The target is protein GrpE from Streptomyces.

Target sequence: MQRDRLAIREIAVANVLSGLLPVLDAIDRAREHGEVTGGLKAVADVLENHLAGLGLETVGMPGEPFDPTRHEAVTHELSDTVQQPTCATVLRRGYRVGDQLLRPAQVSVAEPPDRETSQQPPSHPA

Starting binder: GEEEEEEEEAKEAFKAAVKFFKLIAKEYAKLLSKKKGKKFLKEFGKKLNKEIKKFEKNPKGFDFEKFGKKMLKSIQKLLRKYLQ

Predicted starting complex, target first:
């Protein structure tokens, strides 16, 4: 009844949002080239605000801890500035709506140097 | 000159925006039956064509934010009409 209608609406919204991801990717590519200015920026902002109002959320932000349930590591790099695997660059944004992951982010992962391997089980009992 | 460059940028931005809303409308039409989806897209196309003519009359004075909001509002209104 009411609960079933809400679940069906959520599935339908997720399907529409999944089909719109290529539009968002085209906007992202235009931003990378500095082409999202003036009128195109105004339309992109309106569109993105509308999709956010439907519950669309981005996944994948530089500096966020790497999470294999939400991120797909495409490349790896070493970094002295991170304490754990961390998203360094977002190559393609992921998206979710509510608890549903529409697609993972594709990221470059920054990892601590080999010193992290010193986290072996304690070898010096008291 | 600078005036011609600004108009060309507006034309390119508008072409991109039109393409985006055509794709958006097609995705929303999938929520409807095939027959209602065709009617939805035809009615949305008429609204979009009015905006295209408005842009052509005054490209540099065209309000892109209002256009975007109007197109999304039109989609939602038409969905409400055909989902009943």
């Amino acid at each position: 009844m009411q609960r079933d209608r809400l679940a069906i609406r959520e599935i339908a919204v997720a399907n529409v949002l999944s089909g719109l991801l290529p539009v968002l990717d085209a906007i992202d590519r235009a931003r990378e080239h500095g082409e999202v200015t003036g009128g195109l920026k105004a339309v992109a902002d309106v569109l993105e605000n509308h999709l956010a109002g439907l519950g669309l959320e981005t996944v994948g932000m530089p500096g966020e801890p790497f999470d294999p349930t939400r991120h797909e590591a495409v490349t790896h790099e070493l970094s002295d500035t991170v304490q754990q695997p961390t998203c360094a660059t977002v190559l393609r944004r992921g998206y979710r709506v509510g608890d549903q992951l529409l697609r993972p982010a594709q990221v470059s992962v920054a990892e601590p140097p080999d010193r992290e391997t010193s986290q072996q089980p304690p070898s010096h009992p008291a | 000159g600078e005036e011609e460059e600004e108009e060309e940028e507006a034309k390119e931005a508008f072409k991109a925006a039109v393409k985006f809303f055509k794709l958006i409308a097609k995705e929303y039409a999938k929520l409807l039956s095939k027959k209602k989806g065709k009617k939805f897209l035809k009615e949305f196309g008429k609204k979009l064509n009015k905006e295209i003519k408005k842009f052509e009359k005054n490209p540099k004075g065209f309000d892109f934010e209002k256009f975007g909001k109007k197109m999304l509002k039109s989609i939602q209104k038409l969905l409400r009409k055909y989902l009943q």

All structures and all gains or losses in binding described here were computed, and none was checked by experiment.

The first step combined F20L and F64N in the binder. F20, on its first helix, had rested against target V23 and I27, while F64, on its third, had met target G39 and V43. Computed binding fell sharply, and the model found no reliable placement for the binder. Losing two aromatic rings probably removed too much nonpolar surface, though their separate effects were unknown.

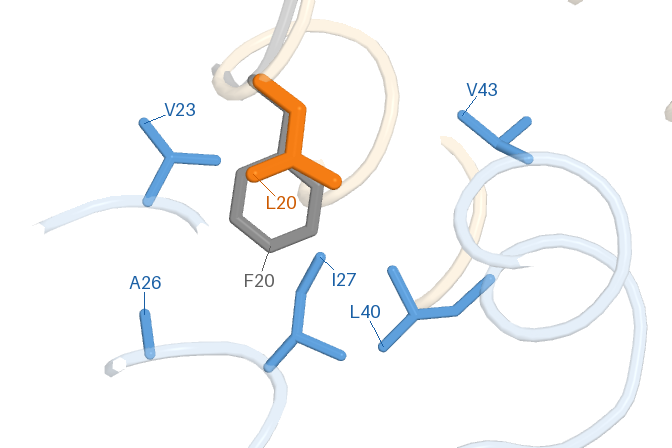
F20L is shown with the old side chain in gray, the new one in orange, and target V23, A26, I27, L40 and V43 in blue. These views use one predicted model apiece and draw its polar contacts as dashes; only those that persist from model to model count as bonds in the text.

The starting design remained the parent, the best so far, and next received A17M and E27D. A17 had touched target V43, and E27 had lain against target G19 and L20. The pair was predicted to weaken binding greatly, leaving no dependable complex. Methionine may have crowded a small space, or aspartate may have been too short.

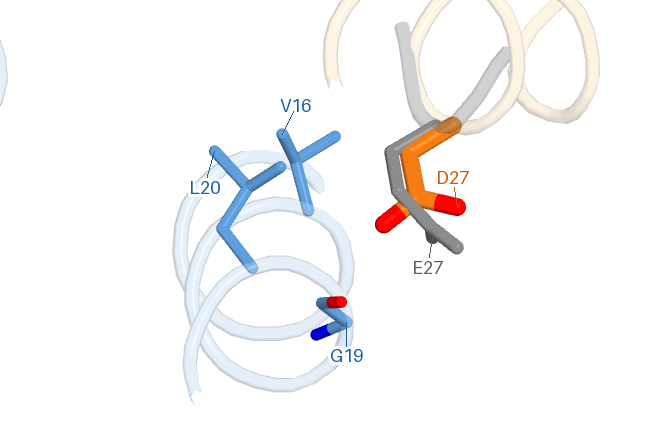
E27D is overlaid on the parent's pose beside target V16, G19 and L20.

L23V, E27M and L72S came together. Binder L23 had contacted target V23, E27 target G19 and L20, and L72 target V46 and H50. By the model, this variant was far less likely to bind. With three interface positions altered and no trustworthy structure, the cause could not be assigned.

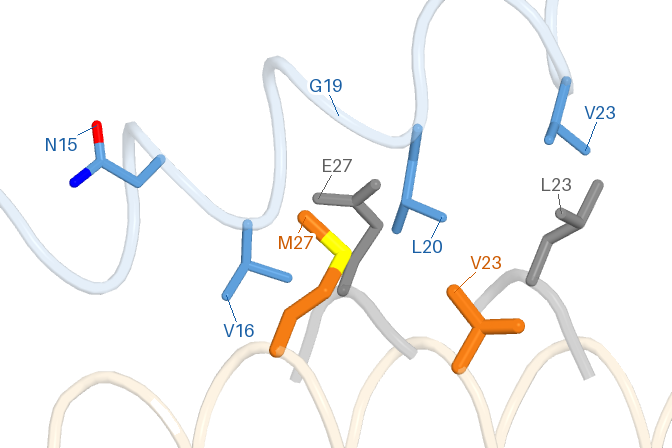
E27M and L23V appear with target N15, V16, G19, L20 and V23.

The fourth step paired E12K, at a position with no lasting target contact, with E27Q, facing target G19 and L20. Computed binding went up, and this design became the parent. Q27 kept the same neighbors, and K12 made no stable contact. Glutamine has glutamate's length without its charge, which may suit that nonpolar patch, but the binder's more positive overall charge could also have helped.

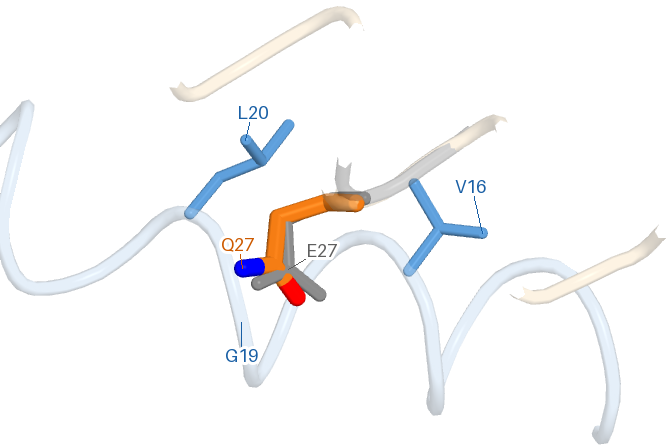
E27Q is drawn next to target V16, G19 and L20.

Next came K47L, L72I and Q76A. K47, on the binder's second helix, had made no regular contact, L72 had leaned on target V46 and H50, and Q76 had grazed that histidine. The set was predicted to weaken binding. I72 retained both partners, but A76 fell out of contact, and binder Y28 lost its hydrogen bond to target H50. A poorer fit around the histidine was a plausible cause.

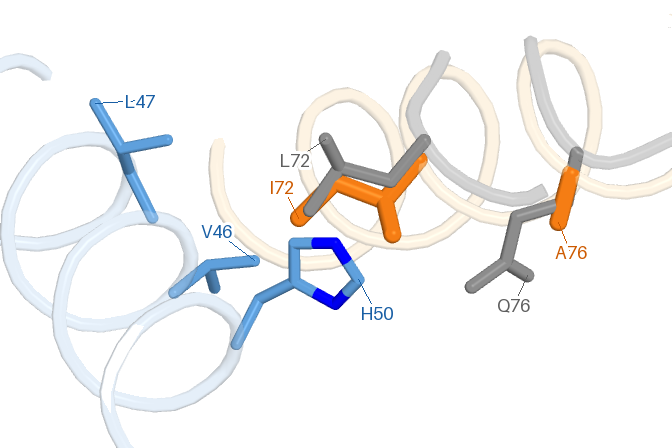
L72I and Q76A are shown with target V46, L47 and H50.

F20S and E65S replaced the ring lying on target V23 and I27 and a glutamate that skimmed target A42 and V46. Computed binding dropped steeply. S65 kept its faint contacts, whereas S20 only brushed target V23. The likelier cause was position 20, since a small polar serine cannot cover a hydrophobic patch as phenylalanine does.

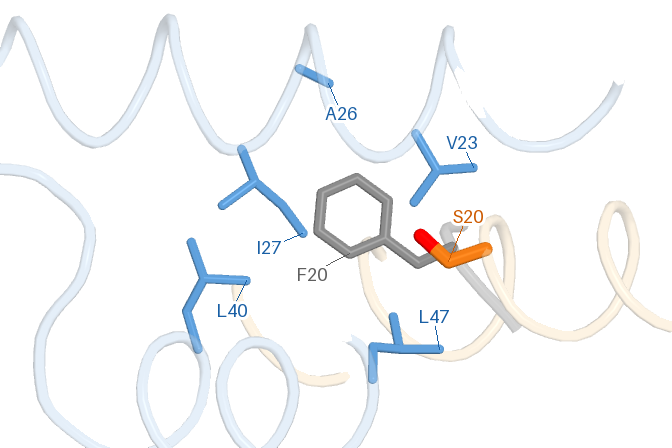
F20S is seen against target V23, A26, I27, L40 and L47.

The single substitution Q27K changed the glutamine beside target G19 and L20. The model rated binding much less likely and could not settle on a complex. Lysine probably brought a charge onto a surface that offered nothing to compensate it.

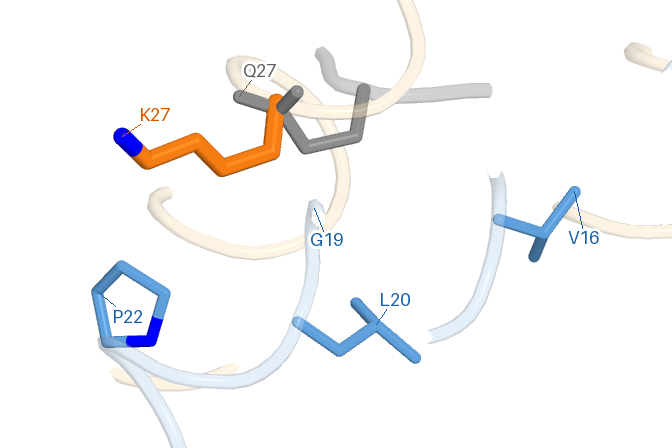
Q27K appears beside target V16, G19, L20 and P22.

The following step repeated Q27K, opposite target G19 and L20, and added E43R at a second-helix position with no persistent contact. Predicted binding was again far weaker, with no reliable structure. The arginine evidently could not offset the lysine.

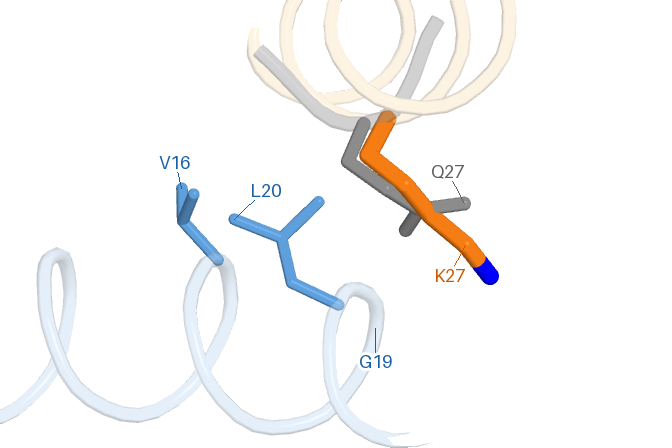
Q27K is superimposed on the parent's pose near target V16, G19 and L20.

E9K reversed a charge early in the binder's first helix, where the glutamate had no consistent target partner. It was predicted to strengthen binding and was carried forward. K9 had no consistent partner either, so contacts did not explain the gain; longer-range electrostatics may have contributed.

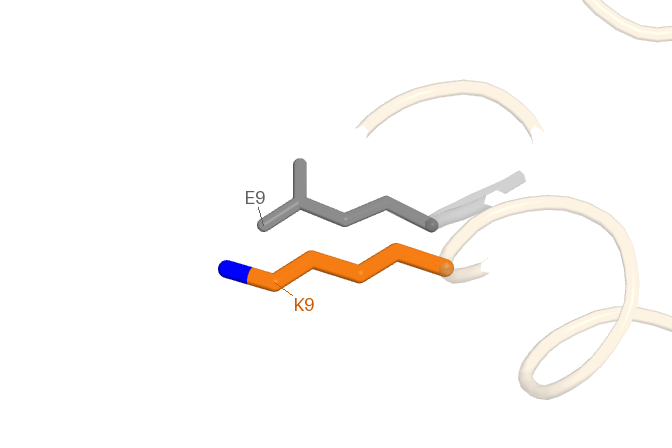
E9K is shown with no target residue near enough to draw.

In this new parent, F20 covered target V23, A26, I27 and L47, and the tenth step made F20I. Computed binding went down by a wide margin. I20 reached only target V23 and I27. Binder A16 picked up target L40, while binder L31 lost target A12. Hydrophobicity alone seemed insufficient here, as the branched isoleucine lacked the ring's reach.

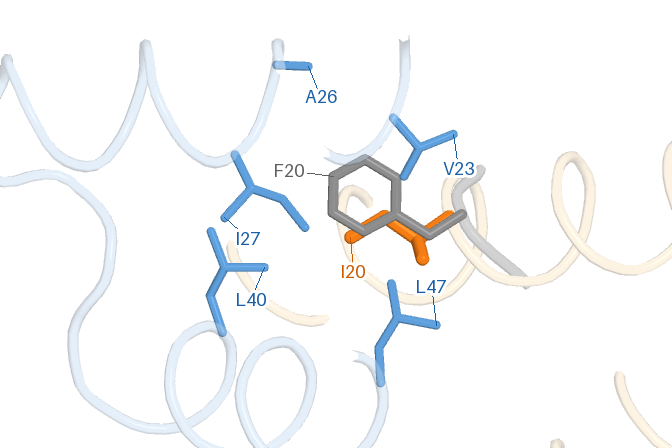
F20I is pictured with target V23, A26, I27, L40 and L47.

Y28W exchanged a tyrosine that had touched target V16 and hydrogen-bonded to target H50. The variant was much less likely to bind, by the model. W28 kept target V16 and added target L54, but the hydrogen bond was gone. The extra contact apparently did not make up for the missing hydroxyl or the bulkier ring.

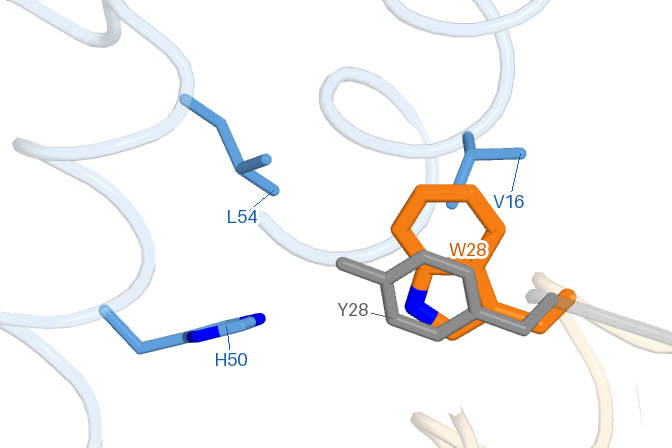
Y28W is drawn among target V16, H50 and L54.

Binder F21 had been nestled against target V43 and L47 when F21Q was tried. A large fall in computed binding followed. Q21 kept just a glancing contact with target V43, and neighboring F20 traded target A26 for L40. A polar amide was probably a poor match for these aliphatic side chains.

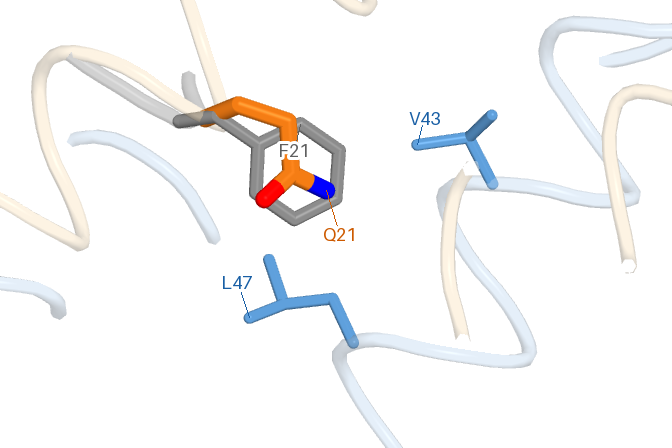
F21Q is shown facing target V43 and L47.

F21N put a shorter amide in place of the same ring over target V43 and L47. This too was predicted to weaken binding severely. N21 held no stable contact, and binder F20 again lost target A26. Both results suggested that F21 buried nonpolar surface and helped position its neighbor.

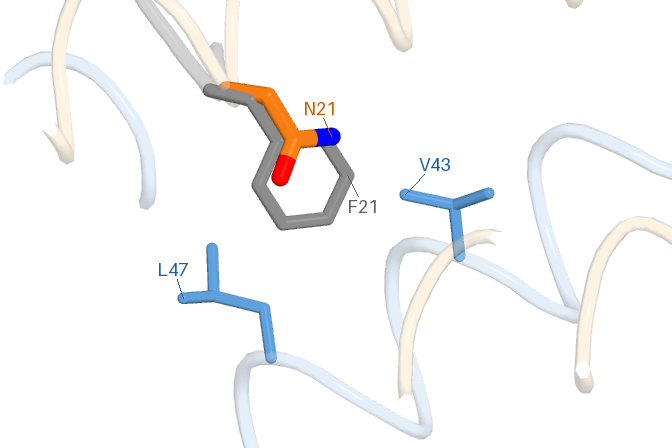
F21N is shown facing target V43 and L47.

On the binder's third helix, F67M altered a residue that had only grazed target V43. Computed binding decreased. M67 no longer reached the target consistently, but so faint a contact explained little; the ring may also have supported the binder's own fold.

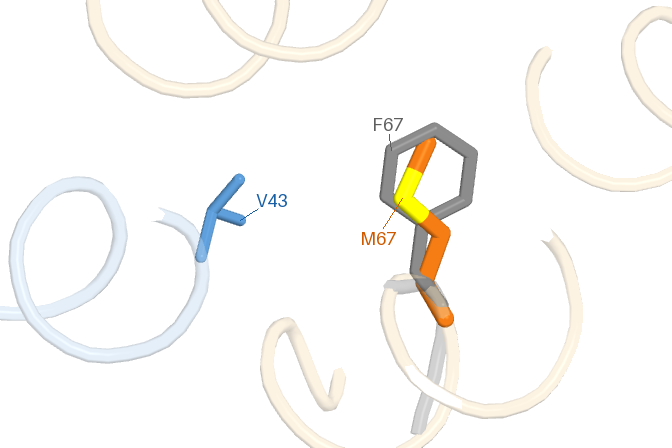
F67M appears near target V43.

E65K and G68A followed. E65 had lightly touched target A42 and V46, and G68 had just reached target V46. Predicted binding was essentially unchanged, so the parent stayed. K65 kept the same light contacts, and A68 settled against target V43 and V46. Either the added methyl group mattered little, or the two substitutions offset each other.

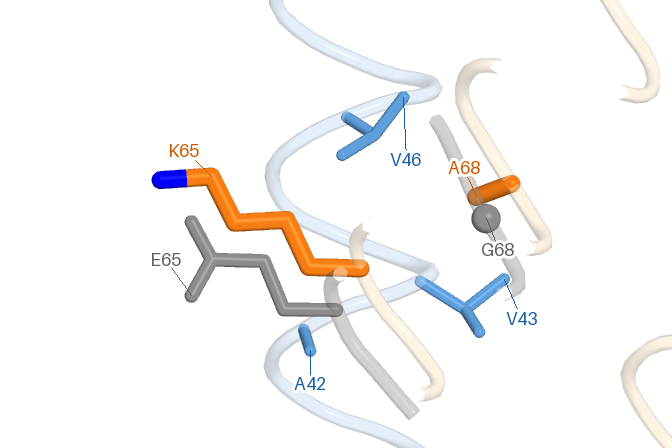
G68A and E65K are drawn with target A42, V43 and V46.

The sixteenth step joined E56Y, at a second-helix site without regular target contact, to L72T, where leucine had met target V46, L47 and H50. Binding became far less likely in the model, and no credible pose emerged. Threonine may have been too short to span that site, although an effect of the tyrosine could not be excluded.

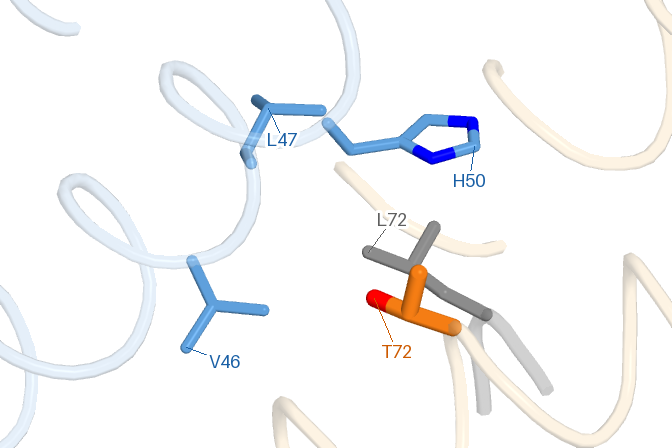
L72T is seen beside target V46, L47 and H50.

A16L and E65A changed two peripheral residues: A16 had brushed target L40, and E65 target A42 and V46. Computed binding went down. L16 now pressed against target L40, and A65 kept its marginal contacts, so the contacts offered no clear explanation.

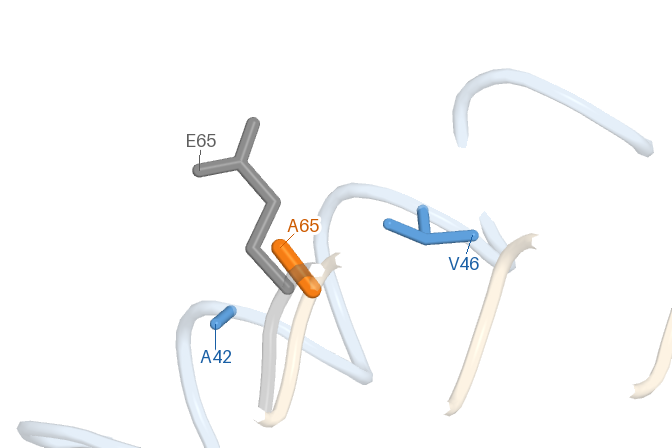
E65A is pictured with target A42 and V46.

A13D, L23V and G68A were then made together. A13 had rested on target L40, L23 on target V23, and G68 had skimmed target V46. The combination was predicted to strengthen binding and became the parent. D13 lay against target G39 and L40 and hydrogen-bonded to their backbone. Binder V23 still met target V23, and A68 engaged target V43 and V46, while binder F21 lost target V43. K9, introduced earlier, now hydrogen-bonded to the backbone of target E35 and T37 and to the T37 side chain.

Target G39 and L40 begin a helix, where exposed backbone NH groups suit a carboxylate. That made D13 an attractive explanation, though it was never tested alone.

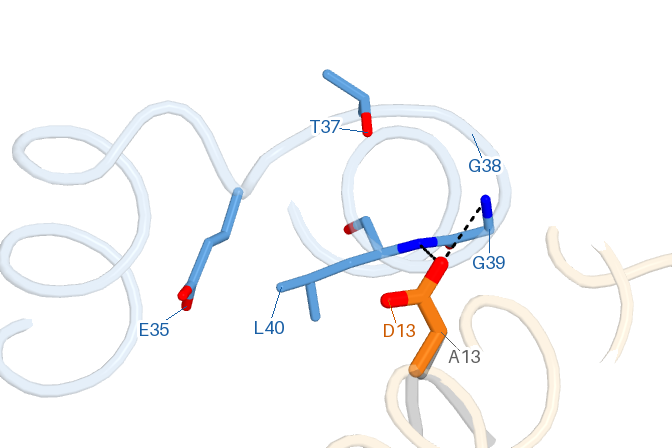
A13D is shown with target E35, T37, G38, G39 and L40.

L72Q replaced a leucine that now contacted target L47 and H50. Computed binding stayed about level, and the substitution was not kept. Q72 lost target L47 but lay against target H50 and hydrogen-bonded to it, while binder Y28 lost its own bond to that histidine. One polar interaction may simply have replaced another.

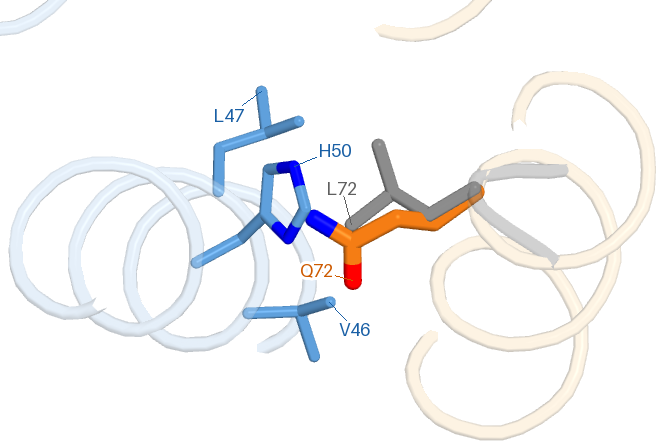
L72Q appears alongside target V46, L47 and H50.

The best design overall carried E9K, E12K, A13D, L23V, E27Q and G68A. It was predicted to bind far better than the start, with a confidently modelled interface in which binder K12 also formed a salt bridge with target E35.

Final binder: GEEEEEEEKAKKDFKAAVKFFKVIAKQYAKLLSKKKGKKFLKEFGKKLNKEIKKFEKNPKGFDFEKFAKKMLKSIQKLLRKYLQ

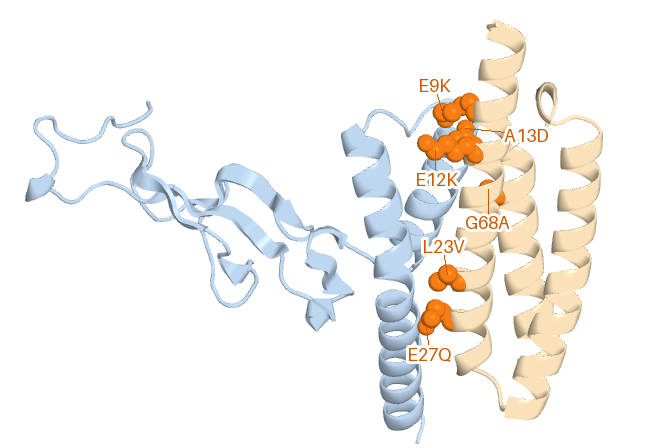
The whole final complex is shown with the target in pale blue, the binder in pale orange, and side chains that differ from the start as orange spheres.

Against GrpE, the predictions favor a largely hydrophobic face built from the binder's first and third helices. They prefer phenylalanine at 20, spanning target V23, A26, I27, L40 and L47, and at 21, against target L47. Tyrosine suits 28, beside target V16 and H50, and neutral glutamine suits 27, over target G19 and L20. Binder A17, V23, I24, L31, F64, A68 and K69 complete the face, with leucine or glutamine at 72. At its edge, the favored combination places aspartate at 13 against the start of a target helix and lysines at 9 and 12 by the adjoining target loop.

The predictions argue against smaller or polar replacements for F20 and F21, lysine at 27, tryptophan at 28 and methionine at 67. Short polar residues at 72 also look risky, though they were tried only alongside other substitutions.